A tryptophan in a loop was the landmark of this site on bacterial holo-[acyl-carrier-protein] synthase, lying beside helices that presented a mixture of aromatic, aliphatic and charged side chains. The binder was a nanobody. All structures and shifts in affinity described here came from computation, and none was measured.

Target sequence: MIRGMGIDIIEVKRIRKIMEDYGDRFLKRILTENEINYCMKFSKPELHLAGRFAAKEAYSKAIGTGVGKSYSWKDIEILNNEKGKPYIVHIKESEYSVFKFEVSISHTEEYACAAVSCEETA

Starting nanobody: EVQLVESGGGLVQPGGSLTLSCAASGFPIAIYDMAWYRQAPGKKRELVAGISFLGSTDYMDSVKGRFTISRDNAKNSVYLQMNSLRAEDTAVYYCAASSGGYGPYEYWGQGTLVTVSS

Co-folded model of the target and the binder:
């Protein structure tokens, strides 16, 4: 049973500008080392970084974090399997760690988007 | 030196509107998650609205549809547009900043008073 869904879209140029202005200080605040290492392998890492940010926002929408509930950007990490399919790993245990999550990420030169579903196992 | 300075508070009639501003200095809000909190006399401080460094917003239930949080990274400022104000919105409103998500918030302003008088 689908418990929630989230979607987010991000302009890649905003990520490029933030990277230019703040560099590693910014990336390390939001992403895990594994996520940064994966994205930096590409010739245009900003596309993949934007996808990760979109996925983390989409996750927060899928679990329905209301005002007053804490959600750290590094509570989860988005990794890729051997075939390049993204998946979510919970770094910090929470009431959401028991649900099944699916994530999909897509991008163009200008935009990245991500969708996350949260599902109760039944 | 980090500073958050709120402004725009005042006395307003029920059903009226106000815009609060929060000017930040000493750090770039572009890479921070920002929020507005409020505290009425004798009550706990409560989170009113939050906005991520990417612009995603969330609101407490009682203000949804009436309040709008926004940010202007070029002016290093955050805003709270408050419409359809009610007596229960009377409080000191605080601007806050977090580097790691939607809380905990490590920088706080000194607050601006909003009074909604019937």
């Amino acid at each position: 049973m689908i418990r929630g869904m989230g979607i987010d879209i991000i302009e890649v140029k905003r990520i490029r500008k933030i990277m230019e202005d703040y560099g590693d200080r910014f990336l390390k605040r939001i992403l895990t080392e594994n996520e940064i290492n994966y994205c930096m392998k590409f010739s245009k890492p900003e596309l993949h970084l934007a996808g990760r940010f979109a996925a983390k926002e989409a996750y927060s929408k899928a679990i329905g974090t209301g005002v007053g509930k804490s959600y750290s950007w590094k509570d989860i990490e988005i990794l890729n399997n051997e075939k390049g399919k993204p998946y979510i790993v919970h770094i910090k245990e929470s009431e959401y760690s028991v649900f099944k999550f699916e994530v999909s990420i897509s991008h163009t030169e200008e935009y990245a988007c991500a969708a996350v579903s949260c599902e109760e196992t039944a | 030196e980090v500073q958050l300075v709120e402004s725009g508070g005042g006395l307003v009639q029920p059903g009226g509107s106000l815009t609060l501003s929060c000017a930040a200095s000493g750090f770039p809000i572009a890479i921070y998650d920002m929020a507005w909190y409020r505290q009425a006399p004798g009550k706990k401080r409560e989170l009113v609205a939050g906005i991520s460094f990417l612009g995603s917003t969330d609101y407490m239930d009682s203000v949804k549809g009436r309040f709008t949080i926004s940010r202007d990274n070029a002016k290093n400022s955050v805003y709270l547009q408050m419409n359809s104000l009610r007596a229960e919105d009377t409080a000191v409103y605080y601007c806050a900043a977090s580097s790691g998500g939607y809380g905990p918030y490590e920088y706080w302003g000194q607050g601006t008073l909003v009074t909604v008088s019937s």

Residues were numbered sequentially along each chain, with no antibody scheme. At the start, P28, A30 and I31 of CDR1 lay against target Y22. In CDR2, the binder's F53 sat among target I18, F26, I30 and that tryptophan, W73, while binder L54 met I10 and the target's own F53. CDR3 ran along the target loop from Y71 to W73, pairing backbone with backbone.

The first step combined D58→N, S99→A and Y102→I, and predicted affinity was essentially unchanged. Binder N58 gave up the aspartate's hold on target G66 and V67, and A99 only grazed target R29, which binder I31 now touched. I102 lost the tyrosine's contact with target W73 but kept the main-chain hydrogen bond to Y71, which evidently needed no aromatic ring. The starting design was retained.

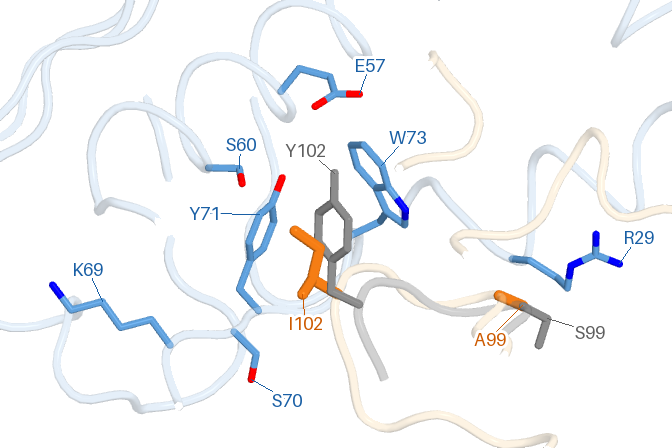
Y102→I and S99→A near target R29, Y71 and W73, with old side chains in gray, new ones in orange and target residues in blue. These views use one predicted model apiece and draw its polar contacts as dashes; the discussion ignores those that don't recur across predictions.

With D33→W, F53→P and D58→E, predicted affinity increased. In CDR1, W33 traded the aspartate's hydrogen bond to target W73 for nonpolar contact with both I30 and W73. In CDR2, the smaller P53 retained only target F26, neighbouring L54 gained target R14 and I15, and E58 lay against target K61. Removing a charge from a hydrophobic patch may have helped, though the three effects could not be separated. All three mutations were carried forward.

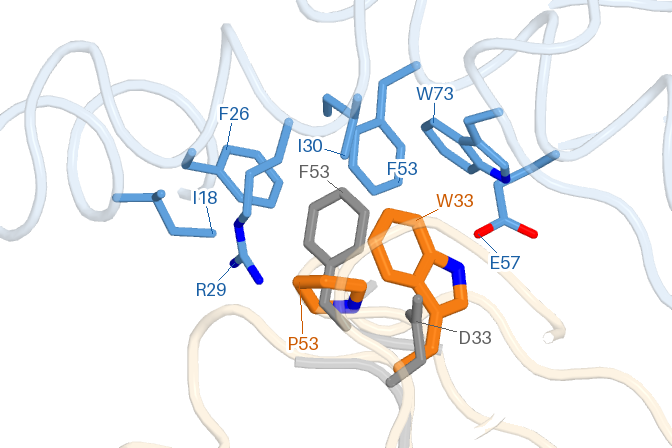
F53→P and D33→W among target I18, F26, I30 and W73.

W33→I, made alone, increased predicted affinity again and was kept. The isoleucine still touched target W73 but no longer reached I30. Binder Y32, L54 and Y102 gained contact with target R29, F26 and W73 respectively, although binder I31 lost a backbone hydrogen bond to R29. A more compact hydrophobic residue probably let the surrounding loops settle closer.

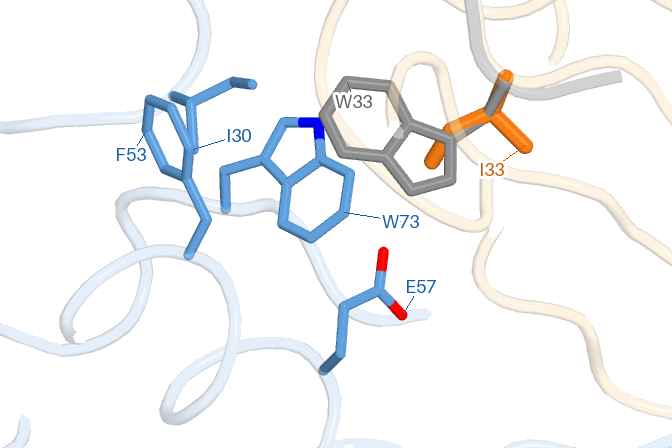
W33→I beside target I30 and W73.

Next came I31→M, I33→L and Y102→W, which together raised predicted affinity. M31 kept the contacts with target Y22, F26 and R29 and restored the backbone bond to R29, while L33 stayed on target W73. In CDR3, the tyrosine had hydrogen-bonded to target E57 and leaned on W73; the tryptophan bonded to both E57 and S60 and lay against T65 and Y71. An indole, with its broad face and polar NH, plausibly suited this mixed surface, but it was not tested alone. Binder P53 also reached W73, while binder S52 lost its bond to E57. This became the best design so far.

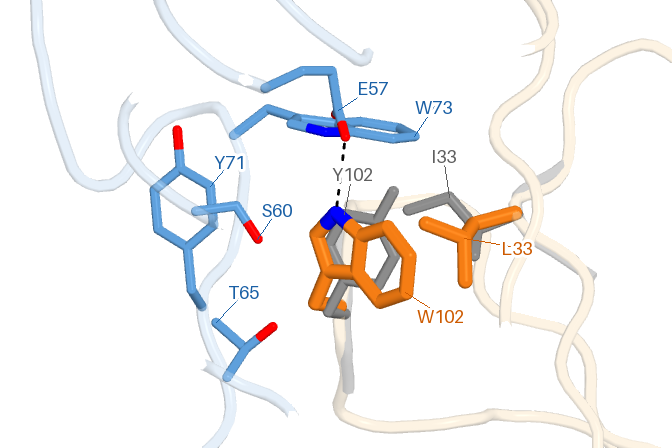
Y102→W and I33→L with target E57, S60, T65, Y71 and W73.

G100→E left predicted affinity about where it was. The glutamate in CDR3 made the same main-chain hydrogen bond to target W73 as the glycine, and its side chain found no partner. It was not adopted.

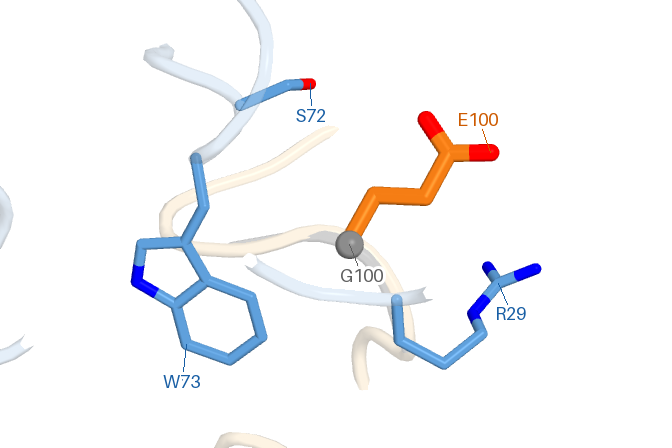
G100→E near target R29, S72 and W73.

A step with A30→L, S99→I and G100→F decreased predicted affinity sharply. The small original residues had rested against target Y22, touched R29 and paired with the W73 backbone, respectively. The variant could not be placed reliably on the target, so its contacts were unknown. Added bulk at these close approaches may have prevented the loops from seating.

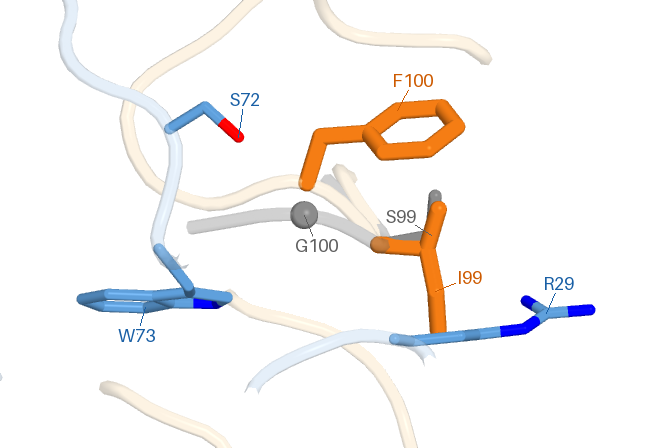
G100→F and S99→I with target R29, S72 and W73.

After S56→Q in CDR2, predicted affinity decreased. Like the serine, the glutamine hydrogen-bonded to target D8 and touched E57, and it also lay against D8. Binder L54 gained contacts with target R14 and I18, whereas binder E58 lost its bonds to target S60 and K61. This mixed exchange did not clearly explain the decrease, and the serine stayed.

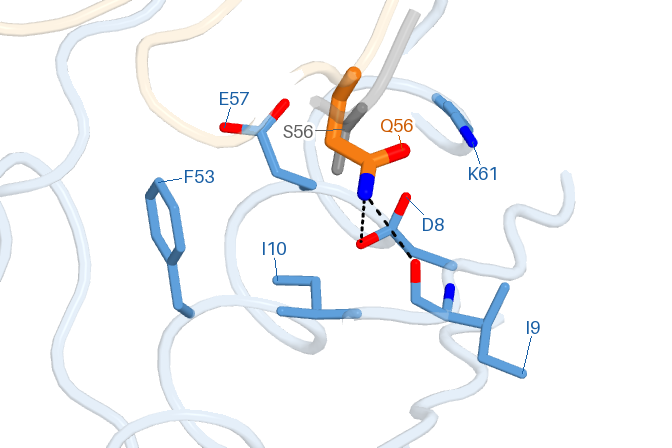
S56→Q beside target D8, E57 and K61.

Combining Y32→N, E58→N and W102→S caused a large decrease in predicted affinity. N32 lost the tyrosine's contact with target R29, and N58 left target S60, K61 and T65 for V67. S102 retained a hydrogen bond to the target's Y71 backbone but none of the indole's contacts. Binder L33 and P53 also came away from target W73, suggesting that losing the two aromatic side chains loosened the interface more widely.

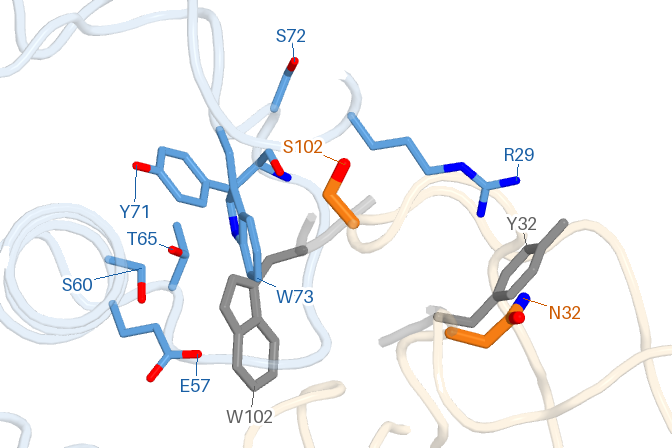
W102→S and Y32→N with target R29, E57, S60, T65 and Y71.

S56→P made no appreciable difference to predicted affinity. Proline gave up the serine's hydrogen bond to target D8 but fitted against D8, I10, F53 and E57 of the target, and binder S52 regained its bond to E57. The gains apparently offset the loss, and the best design so far stood.

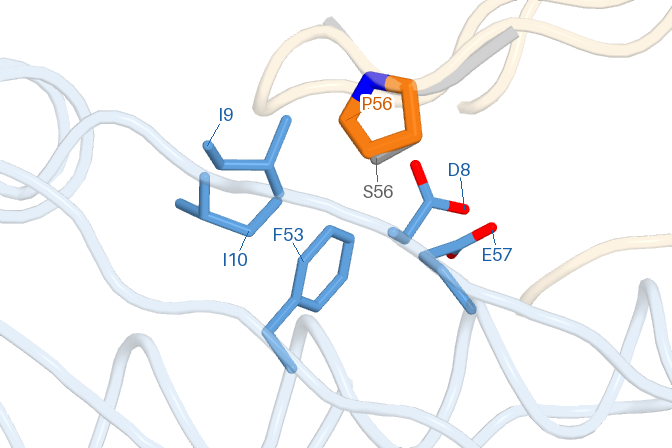
S56→P among target D8, I10, F53 and E57.

When P28→T, T57→L and S99→L were made together, predicted affinity fell. T28 only brushed target Y22, where the proline had rested. L57 gained a backbone hydrogen bond to target K61, and L99 still touched target R29, but binder M31 and Y32 both lost that arginine. The larger residue at 99 may have displaced CDR1 from R29, although the loss of the proline could also have unsettled that loop.

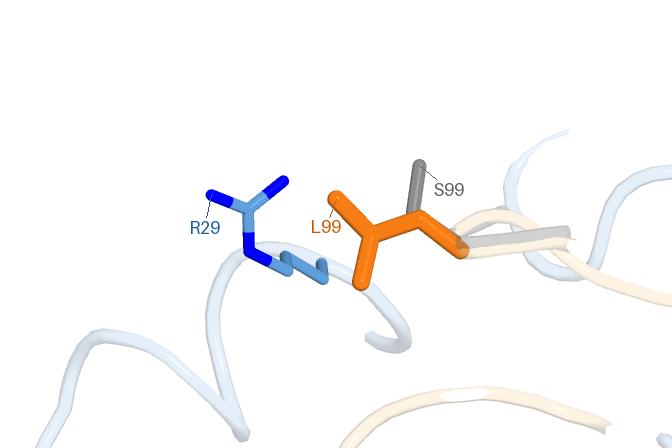
S99→L next to target R29.

Y32→D, L54→W and G100→M decreased predicted affinity greatly, and no dependable binding mode emerged. Binder L54 had been nested among target I10, R14, I15, F26 and F53, a pocket that may have been too tight for tryptophan. The same step removed the ring that lay against target R29 and added a side chain beside W73, so no single mutation could be blamed.

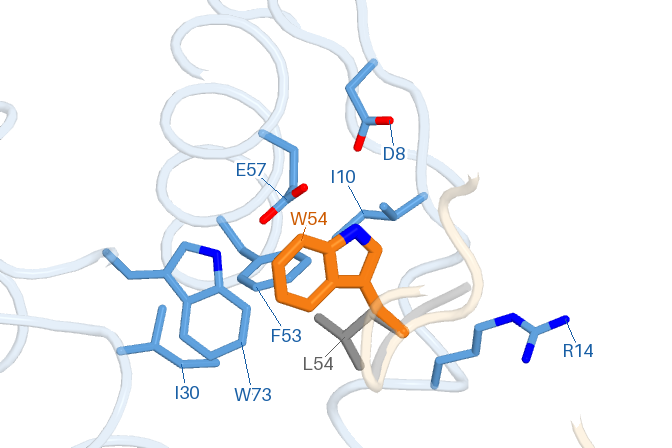
L54→W, overlaid on the earlier design's pose, near target I10, R14, F53 and W73.

The step carrying M31→D, L54→A and W102→F also brought a steep decrease in predicted affinity, with the nanobody's placement left uncertain. Aspartate put a charge where methionine had met target Y22 and F26, and alanine was probably too short to fill the leucine's pocket. Phenylalanine lacked the donor with which W102 had engaged target E57 and S60. Any of these could have contributed.

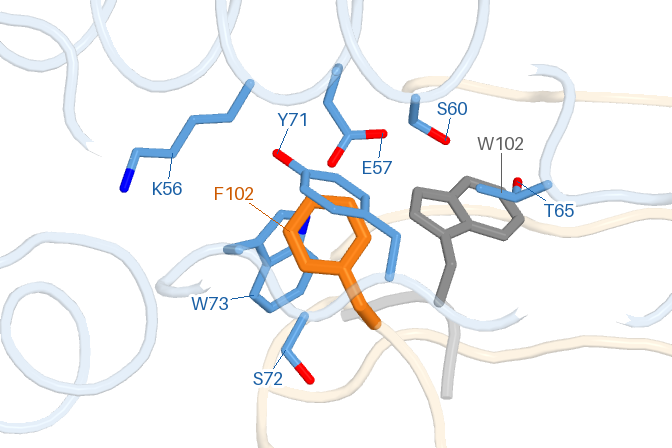
W102→F, superimposed on the earlier design's pose, with target E57, S60, T65 and Y71.

With M31→N, S99→D and G101→M, predicted affinity dropped far below that of the best design so far. The modelled complex was too uncertain to read contacts from. Asparagine presumably suited target Y22 and F26 less well than methionine, and M101 needed room where glycine had skimmed the target's Y71 to W73 loop. An acidic residue at 99, previously beside target R29, did not rescue the combination.

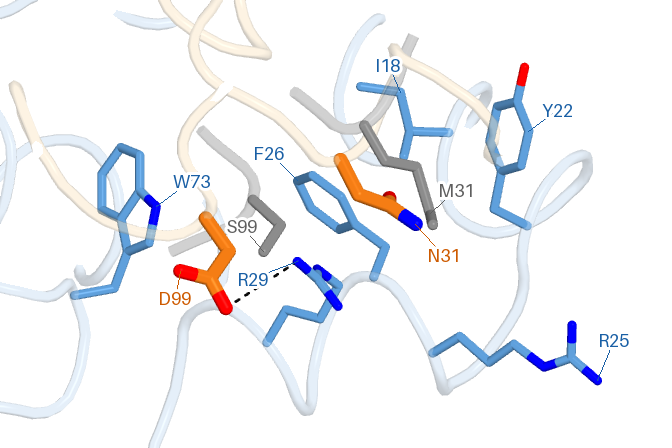
M31→N and S99→D near target Y22, F26 and R29.

G101→S, on its own, decreased predicted affinity markedly. The serine actually made closer contact than the glycine, touching target Y71 and W73 and pairing with the Y71 backbone, while binder E58 lost its bonds to target S60 and K61. The contacts did not account for so large an effect. Glycine can adopt backbone angles that other residues resist, and CDR3 may have depended on that freedom.

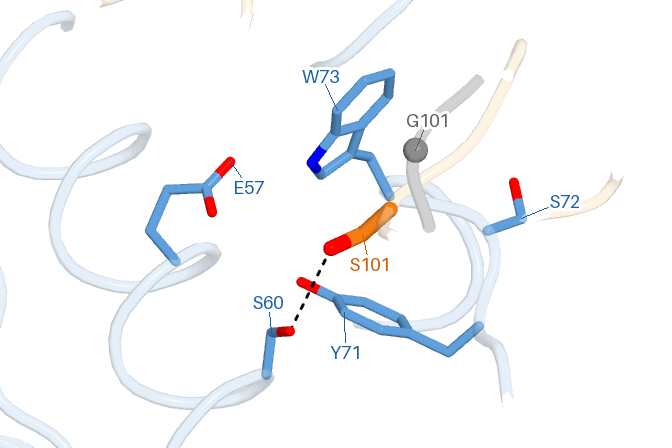
G101→S alongside target Y71, S72 and W73.

L54→K, S56→R and G101→D together produced a large decrease in predicted affinity and left no trustworthy model of the complex. Lysine would have brought a positive charge into the leucine's mostly hydrophobic pocket, next to target R14. Arginine might have paired with target D8 or E57, but it was far bulkier than the serine, and the aspartate again removed the glycine at 101.

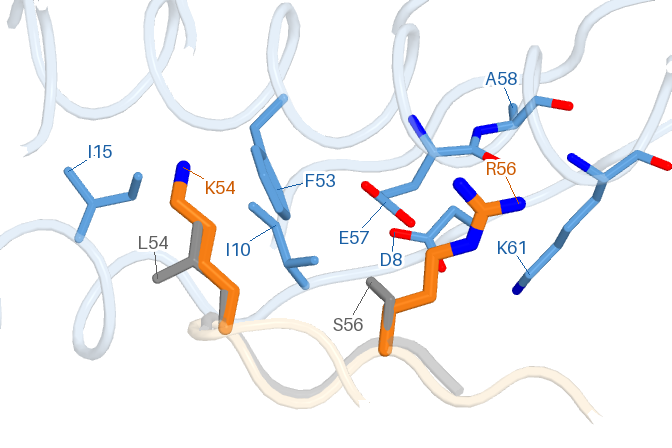
L54→K and S56→R, laid onto the earlier design's pose, among target D8, I10, I15, F53 and E57.

With E58→N alone, predicted affinity held roughly steady, and the glutamate was retained. The asparagine made no lasting contact, giving up the hydrogen bonds to target S60, T65 and the K61 backbone. It also removed a negative charge from beside target E57, against which binder W102 now lay. Relief of that repulsion may have balanced the lost bonds. The result suggested that the earlier decrease with Y32→N, E58→N and W102→S owed more to one or both aromatic substitutions.

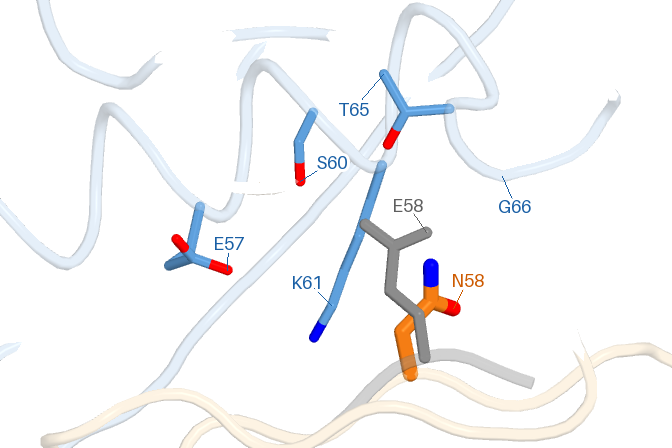
E58→N near target E57, S60, K61 and T65.

The best design overall was the one from the fourth step, which differed from the start by I31→M, D33→L, F53→P, D58→E and Y102→W. Its predicted affinity was far higher than the starting nanobody's, and its interface was modelled with confidence.

Final nanobody: EVQLVESGGGLVQPGGSLTLSCAASGFPIAMYLMAWYRQAPGKKRELVAGISPLGSTEYMDSVKGRFTISRDNAKNSVYLQMNSLRAEDTAVYYCAASSGGWGPYEYWGQGTLVTVSS

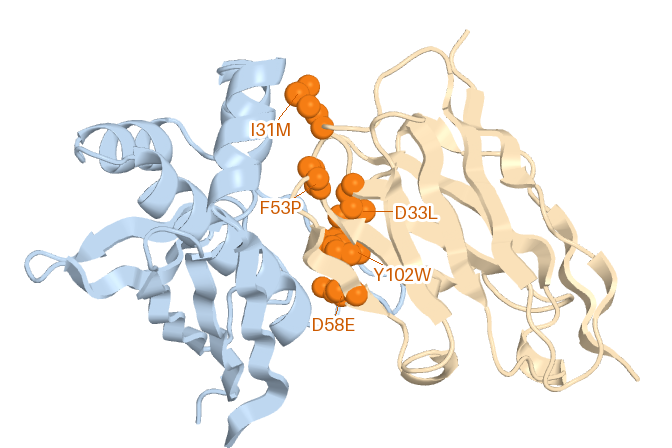
The whole final complex, with the target in pale blue, the binder in pale orange and side chains that differ from the start as orange spheres.

Taken together, the predictions favored a binder that covered the target's hydrophobic surface with nonpolar side chains of moderate size. Binder L54 filled the pocket formed by target I10, R14, I15, F26 and F53, with binder P53 bridging F26 and W73. Binder position 33 suited a compact aliphatic residue against W73, the only gain traced to a single mutation. Methionine at 31 and tyrosine at 32 covered target Y22, F26 and R29 between them. In CDR3, the favored arrangement kept main-chain pairing with target Y71 and W73, glycine at 101, and at 102 a large aromatic able to hydrogen-bond to target E57 and S60.

The predictions allowed some latitude elsewhere in the binder: serine or proline at 56, though not glutamine, glutamate or asparagine at 58, and glycine or glutamate at 100. They argued most directly against replacing G101. On the weaker evidence of combined mutations, they also disfavored polar residues at 31, loss of the rings at 32 and 102, bulky hydrophobic residues at 99 and 100, and a much smaller, much larger or charged residue at 54.